The target was a DUF3168 domain-containing protein from Pseudomonadota.

Target sequence: MTNASFALQSAVFAALCADETMQSLVGVPPRLYDAVPPNPVFPYAVLGDGSETNAGTATEESSEHILTLTAWSQNGGHAESKSIADAIRFRLNNATLSLDGHALVDLRFVDCDYARQTDGETYSAKLRFRAVTEPI

Starting nanobody, numbered sequentially along the chain: EVQLAESGGGLVEPGGSLRLSCAASGRTISSYFMGWGRQAPGKQRELVATITNSGNAFYVDSVKGRFTISRDNAKNTVYLQMNSLKPEDTAVYYCNAFRFGAGYPPDDSWGQGTQVTVSS

Structure prediction before any mutation:
């Protein structure tokens, strides 16, 4: 039985990998990582920290997930990281995704934080999504 | 290192069907995401179908409903069933392997390609 959080993460990455806008922005296959390699090629996106919380009742199993994705850019400003964030949001918000061993009940965009890093060259966009899953 | 060999390409009329195969060697594909990309003359390569290590498939809009990606981990093989082919589908089709946690796979995670030509 695949863990619900892993099933969700896998489906999200596969959906983004098959997305035409993601391919135009972060390469083919899109540079989407769980663990960022040394000296990564910009731009890229990475799975950040998340959580899974019991959302079930006495009679119904359910999990609530917080899923984060961060886009990283070094293209002279916020425009590239914002474009990647928009592509991720557009593909995932309210998406229907097939998960191994689980049903995705809901997937919603929560917020995005944009930042310029202390090196003055690197820009980030950190997206948060809320998902609800149920076992099948 | 995963080595990939595509086959099954050919010439077909519009509306026809082809089934592509990708035989993997060197490593088993059970832990890999697999994909099919294509590259038409003068265009950049695009991934058109992706399948997770557990078998969930995802497609770009231009092929959704017409192409089906599948995998047989026991045979270390990935397939692309292409139905209702259009002239716009003419391209070299490449198999691709990648996985989480290892960083971006190098160029050697693509096969040599198989030509698909759709014309009257």
């Amino acid at each position: 039985m695949t863990n619900a959080s892993f099933a969700l993460q896998s489906a999200v990455f596969a959906a983004l990998c098959a997305d035409e806008t993601m391919q135009s922005l972060v390469g083919v296959p899109p540079r989407l990582y769980d663990a960022v390699p040394p000296n990564p090629v910009f731009p890229y996106a990475v799975l950040g920290d998340g959580s899974e919380t019991n959302a079930g009742t006495a009679t119904e199993e359910s999990s609530e997930h917080i899923l984060t994705l961060t886009a990283w850019s070094q293209n002279g400003g916020h425009a590239e990281s914002k474009s990647i964030a928009d592509a991720i949001r557009f593909r995932l918000n309210n998406a229907t995704l097939s998960l191994d061993g689980h049903a995705l009940v809901d997937l919603r965009f929560v917020d995005c934080d944009y930042a310029r890093q202390t090196d003055g060259e690197t820009y980030s966009a950190k997206l948060r999504f809320r998902a609800v899953t149920e076992p099948i | 290192e995963v080595q990939l060999a595509e086959s099954g390409g050919g010439l077909v009329e519009p509306g026809g069907s082809l089934r592509l195969s990708c035989a993997a060697s060197g490593r088993t594909i059970s832990s890999y995401f697999m994909g099919w990309g294509r590259q038409a003359p003068g265009k950049q390569r695009e991934l058109v179908a992706t399948i997770t290590n557990s078998g969930n498939a995802f497609y770009v809009d231009s092929v959704k409903g017409r192409f089906t990606i599948s995998r047989d981990n026991a045979k270390n093989t990935v397939y692309l069933q292409m139905n209702s082919l259009k002239p716009e589908d003419t391209a070299v089709y490449y198999c691709n392997a990648f996985r989480f946690g290892a960083g971006y796979p190098p160029d050697d995670s693509w096969g040599q390609g198989t030509q698909v030509t759709v014309s009257s």

All structures and outcomes here were computed from predictions of the interface, not measured.

The first candidate, F33N, replaced the nanobody's CDR1 residue Phe33, which rested against Ser10 and Ala14 on a target helix. It came out behind the starting design in the prediction. The complex could not be modelled with confidence, perhaps because a small polar amide covers this largely nonpolar patch poorly.

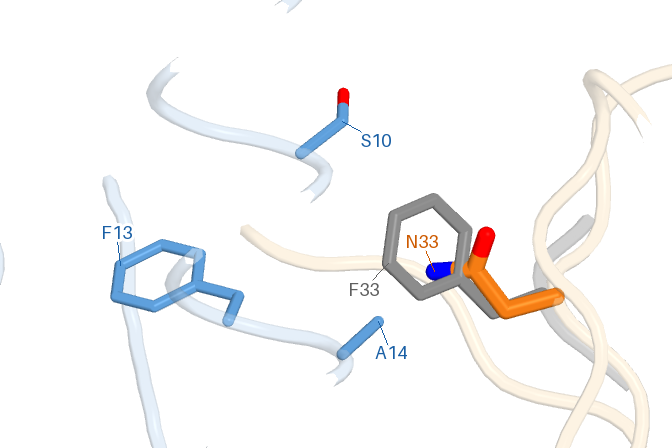
F33N near the target's Ser10, Phe13 and Ala14, with the old side chain gray, the new one orange and target residues blue. In every panel, a dashed line is a polar contact in that particular model; the text goes by what most predictions agree on, which may be fewer bonds.

F33Y added a hydroxyl to the same ring over the target's Ser10 and Ala14. This too fell behind. No reliable pose emerged, suggesting that the site had no room or partner for a polar tip.

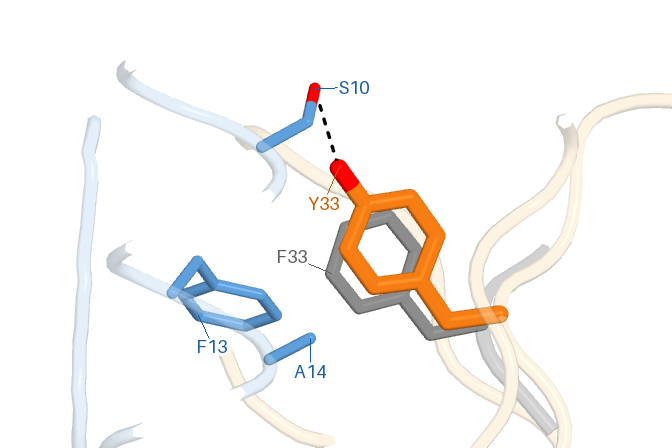
F33Y beside the target's Ser10, Phe13 and Ala14.

G101R altered a CDR3 glycine that only grazed the target's Asp34. The prediction put it far behind, without a dependable pose. Arginine might have paired with the aspartate, but the loop may have needed glycine's small size or backbone freedom.

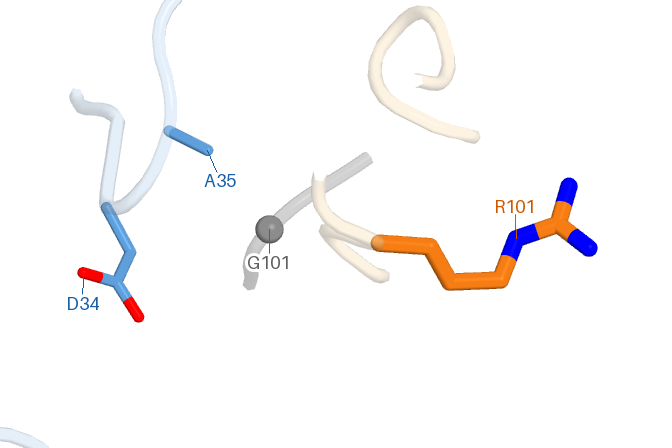
G101R overlaid on the earlier design's pose, near the target's Asp34 and Ala35.

F58L shrank a CDR2 ring lying across the target's Ala11, Ala14 and Ala15. It came out about level, and the starting design remained the incumbent. Leucine kept only Ala14 of these, while the nanobody's Phe98 reached the target's Pro29, possibly offsetting the loss.

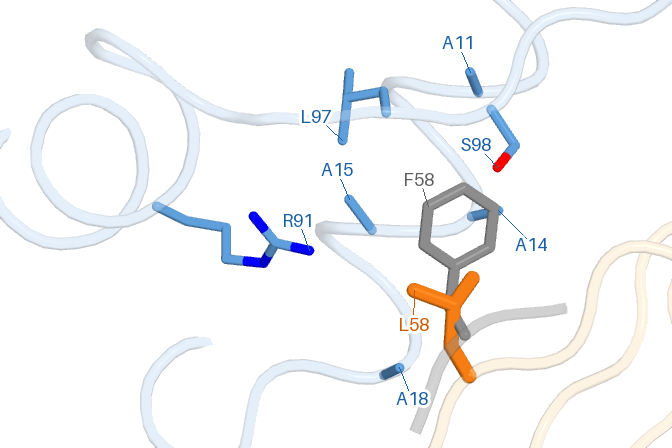
F58L among the target's Ala11, Ala14, Ala15 and Leu97.

F58L+G101A combined that swap over the target's alanines with a methyl on the glycine near its Asp34. The pair came out behind. Leu58 touched the target's Ala14 and Ala15, Ala101 still barely met Asp34, and the nanobody's Pro106 gained the target's Tyr33. Since F58L alone was neutral, losing glycine was the likely cost.

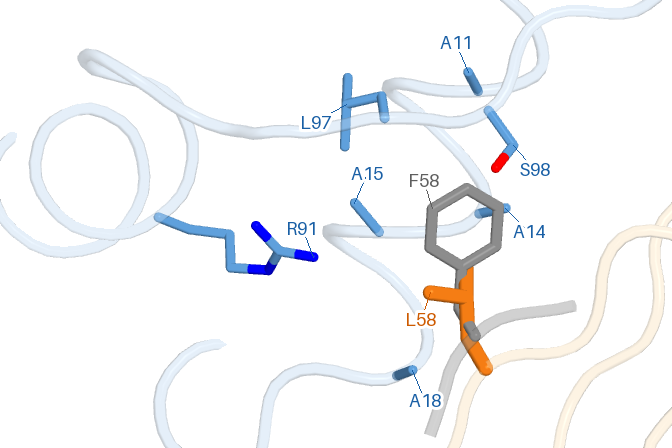
F58L, from F58L+G101A, by the target's Ala11, Ala14 and Ala15.

N56S shortened a CDR2 residue that leaned on the target's Ser98 and hydrogen-bonded to its backbone. This candidate came out far ahead in the prediction and became the incumbent. Serine preserved both interactions, while the nanobody's Thr50 gained the target's Cys17 and Ala18, and its Phe58 gained the target's Leu97. The shorter side chain probably let CDR2 settle closer.

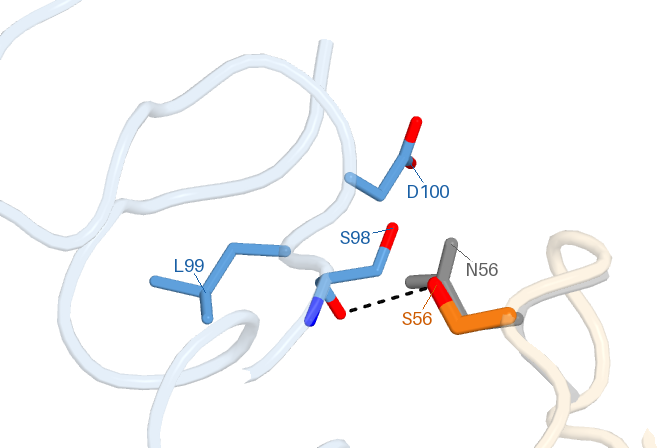
N56S against the target's Ser98, Leu99 and Asp100.

F33L replaced the CDR1 ring, which by now touched the target's Ser10, Phe13 and Ala14. It moved ahead, giving a new incumbent with N56S+F33L. Leucine retained Phe13 and Ala14. The nanobody's Leu47, Thr50 and Tyr104 picked up the target's Cys17, Ala14 and Pro29, respectively, although its Trp110 left the target's Val28. A smaller, still nonpolar side chain apparently helped its neighbours seat.

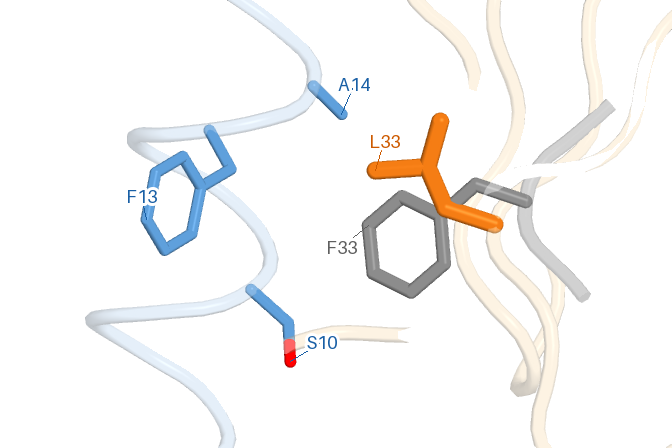
F33L facing the target's Ser10, Phe13 and Ala14.

T52Q+S56Y changed CDR2's Thr52, which touched the target's Ser10, and Ser56, which bonded to the backbone of the target's Ser98. The result trailed the incumbent by a wide margin. Gln52 shifted to the target's Ala14, and Tyr56 spread over its Ser98, Leu99 and Asp100 without the hydrogen bond. The nanobody's Thr50 also lost its bond to Ala14's backbone. Extra bulk may have displaced CDR2, though neither swap was tested alone.

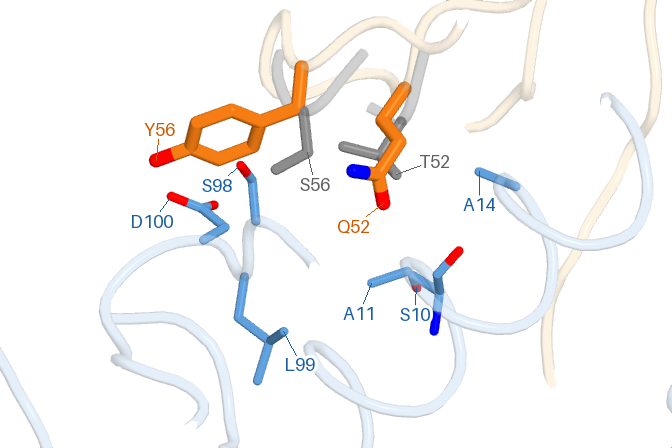
T52Q+S56Y near the target's Ser10, Ala14, Ser98, Leu99 and Asp100.

S56L+G101W replaced the serine bonded to the target's Ser98 and the glycine skimming its Asp34. It came out far behind. Leu56 touched the target's Ser98 and Leu99, but its side chain could not hydrogen-bond, and Trp101 reached the target's Phe6. The nanobody's Leu33, Thr50 and Thr52 all lost helix contacts, so either larger residue may have disturbed the fit.

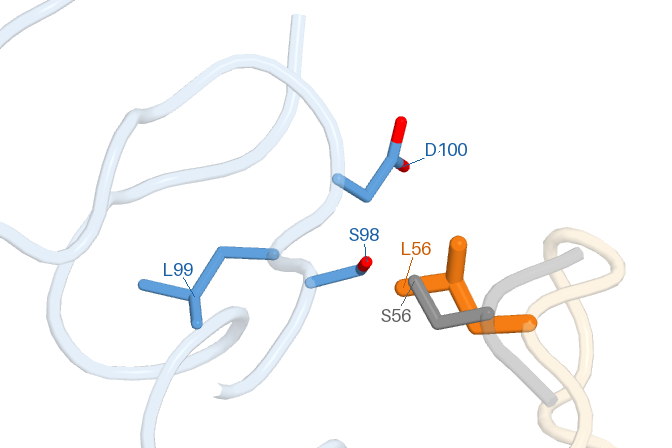
S56L, from S56L+G101W, beside the target's Ser98, Leu99 and Asp100.

L33K put a charge where the nanobody's leucine met the target's Phe13 and Ala14. The prediction left it far behind and could not place it confidently. Burying a charge against nonpolar residues is costly, which would agree with the results for asparagine and tyrosine here.

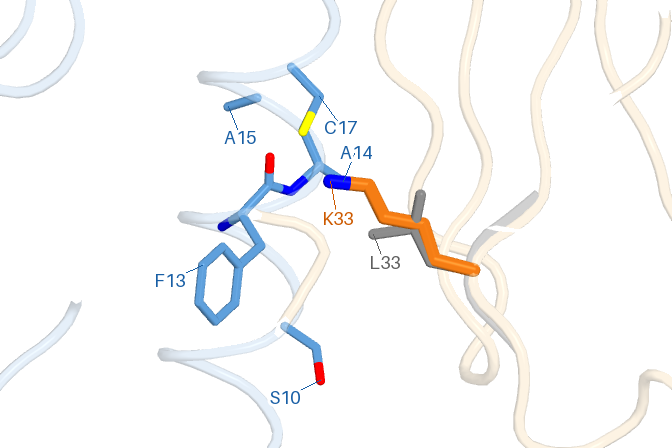
L33K superimposed on the earlier design's pose, by the target's Ser10, Phe13 and Ala14.

F58L+G103N changed the ring covering the target's Ala11, Ala14, Ala15 and Leu97, along with a CDR3 glycine brushing its Tyr33. This candidate finished far behind, with no trustworthy pose. Asparagine may have strained the loop, or the ring may have mattered more now that it reached Leu97.

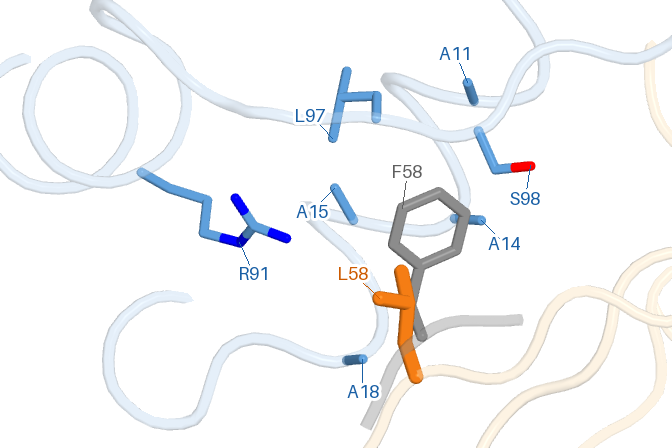
F58L, from F58L+G103N, with the target's Ala11, Ala14, Ala15 and Leu97.

T50I+F100Y altered CDR2's Thr50, which bonded to the backbone of the target's Ala14 and touched Ala14, Cys17 and Ala18, and CDR3's Phe100, which lay against the target's Phe6, Gln9 and Phe13. The pair came out behind. Tyr100 added a hydrogen bond to the backbone of the target's Ser10, and the nanobody's Gly101 formed one with the target's Asp34. Ile50, however, lost its bond and the Ala18 contact, and the nanobody's Leu33 slipped off Ala14. Those losses may have outweighed the gains.

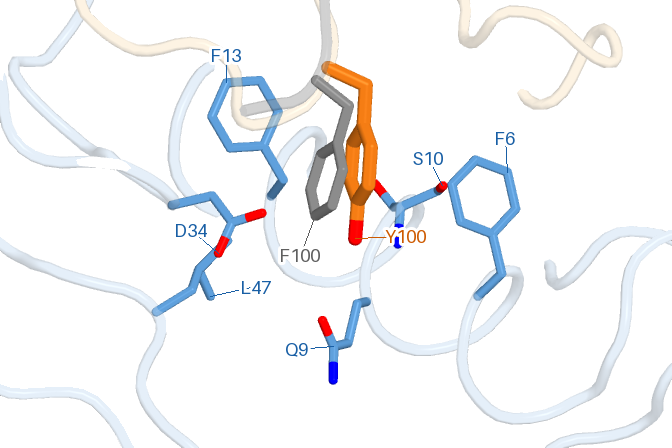
F100Y, from T50I+F100Y, among the target's Phe6, Gln9, Ser10 and Phe13.

L33F+T52P restored the ring at the position facing the target's Phe13 and Ala14 and replaced the threonine touching its Ser10. It landed far behind, and its pose was uncertain. The design carrying only N56S had docked with Phe33, so proline, which restricts the backbone, was the likelier source of disruption.

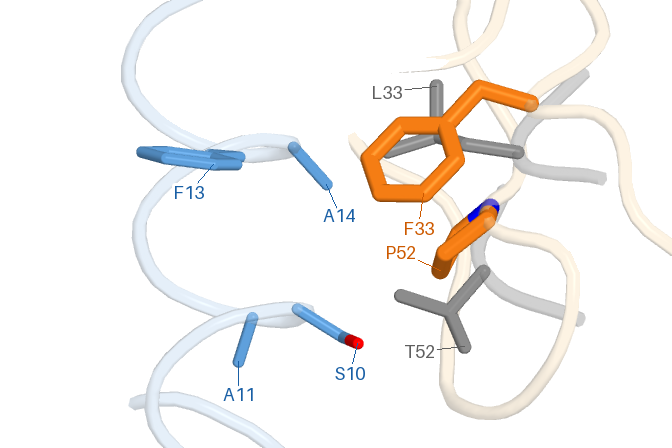
L33F+T52P next to the target's Ser10, Phe13 and Ala14.

Y59M replaced a CDR2 tyrosine that hardly reached the target's Ala18. It came out behind in the prediction. Methionine was just as peripheral, and the nanobody's Ser62 gained a hydrogen bond to the target's Glu20, so the contacts did not explain the decline.

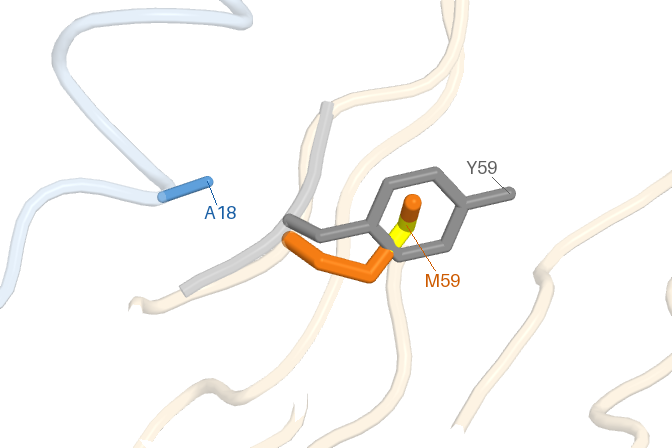
Y59M near the target's Ala18.

F58Y+F100V added a hydroxyl to the CDR2 ring over the target's alanines and Leu97, and trimmed the CDR3 ring touching its Phe6, Gln9 and Phe13. This candidate came out ahead and took over as incumbent. Tyr58 gave up the target's Ala11 but kept Ala14, Ala15 and Leu97, and formed a hydrogen bond to the backbone of its Ser98. Val100 held the target's Gln9 and Phe13. The new bond plausibly helped, but the swaps' contributions could not be separated.

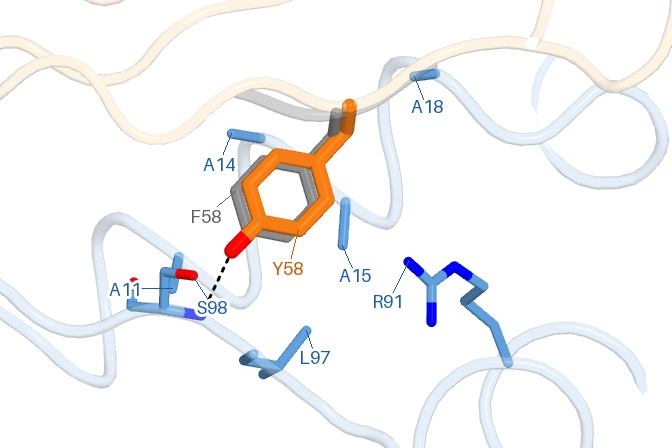
F58Y, from F58Y+F100V, with the target's Ala14, Ala15, Leu97 and Ser98.

The best design overall carried F33L+N56S+F58Y+F100V and came out far ahead of the start, with a confidently predicted interface.

Final sequence: EVQLAESGGGLVEPGGSLRLSCAASGRTISSYLMGWGRQAPGKQRELVATITNSGSAYYVDSVKGRFTISRDNAKNTVYLQMNSLKPEDTAVYYCNAFRVGAGYPPDDSWGQGTQVTVSS

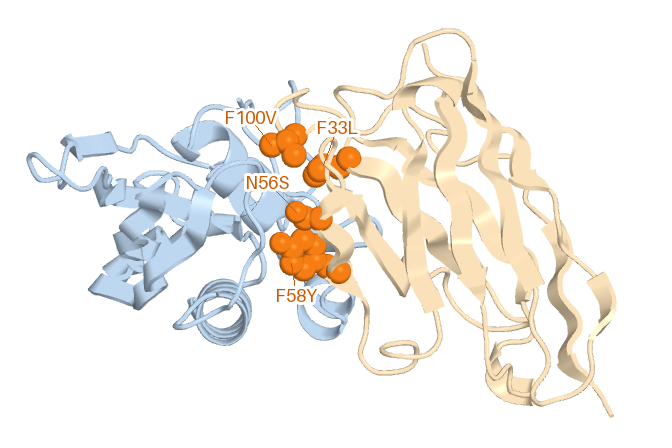
The final complex, with the target pale blue, the nanobody pale orange and the side chains changed from the start shown as orange spheres.

The predictions favored a binder that fitted closely against the target's helix from Gln9 to Ala18 and hydrogen-bonded to exposed backbone. Nanobody position 33 did best with a medium-sized nonpolar leucine over the target's Phe13 and Ala14. Small hydroxyl-bearing residues suited positions 50 and 56, with threonine bonding to the target's Ala14 and serine to its Ser98. Tyrosine at 58 bridged the helix and the Ser98 loop, in partnership with a compact valine at 100. The nanobody's Leu47, Phe98 and Trp110 supplied further nonpolar cover around the target's Cys17, Val28 and Pro29, though they were never varied.

The predictions argued against polar or charged groups at binder position 33, replacing Gly101 or Thr52, and methionine at 59. Less certainly, since these came only in pairs, they also disfavored bulk at 56, losing the hydroxyl at 50 and replacing Gly103. Large side chains that reached new target residues did not pay off when the existing helix contacts and backbone hydrogen bonds were lost.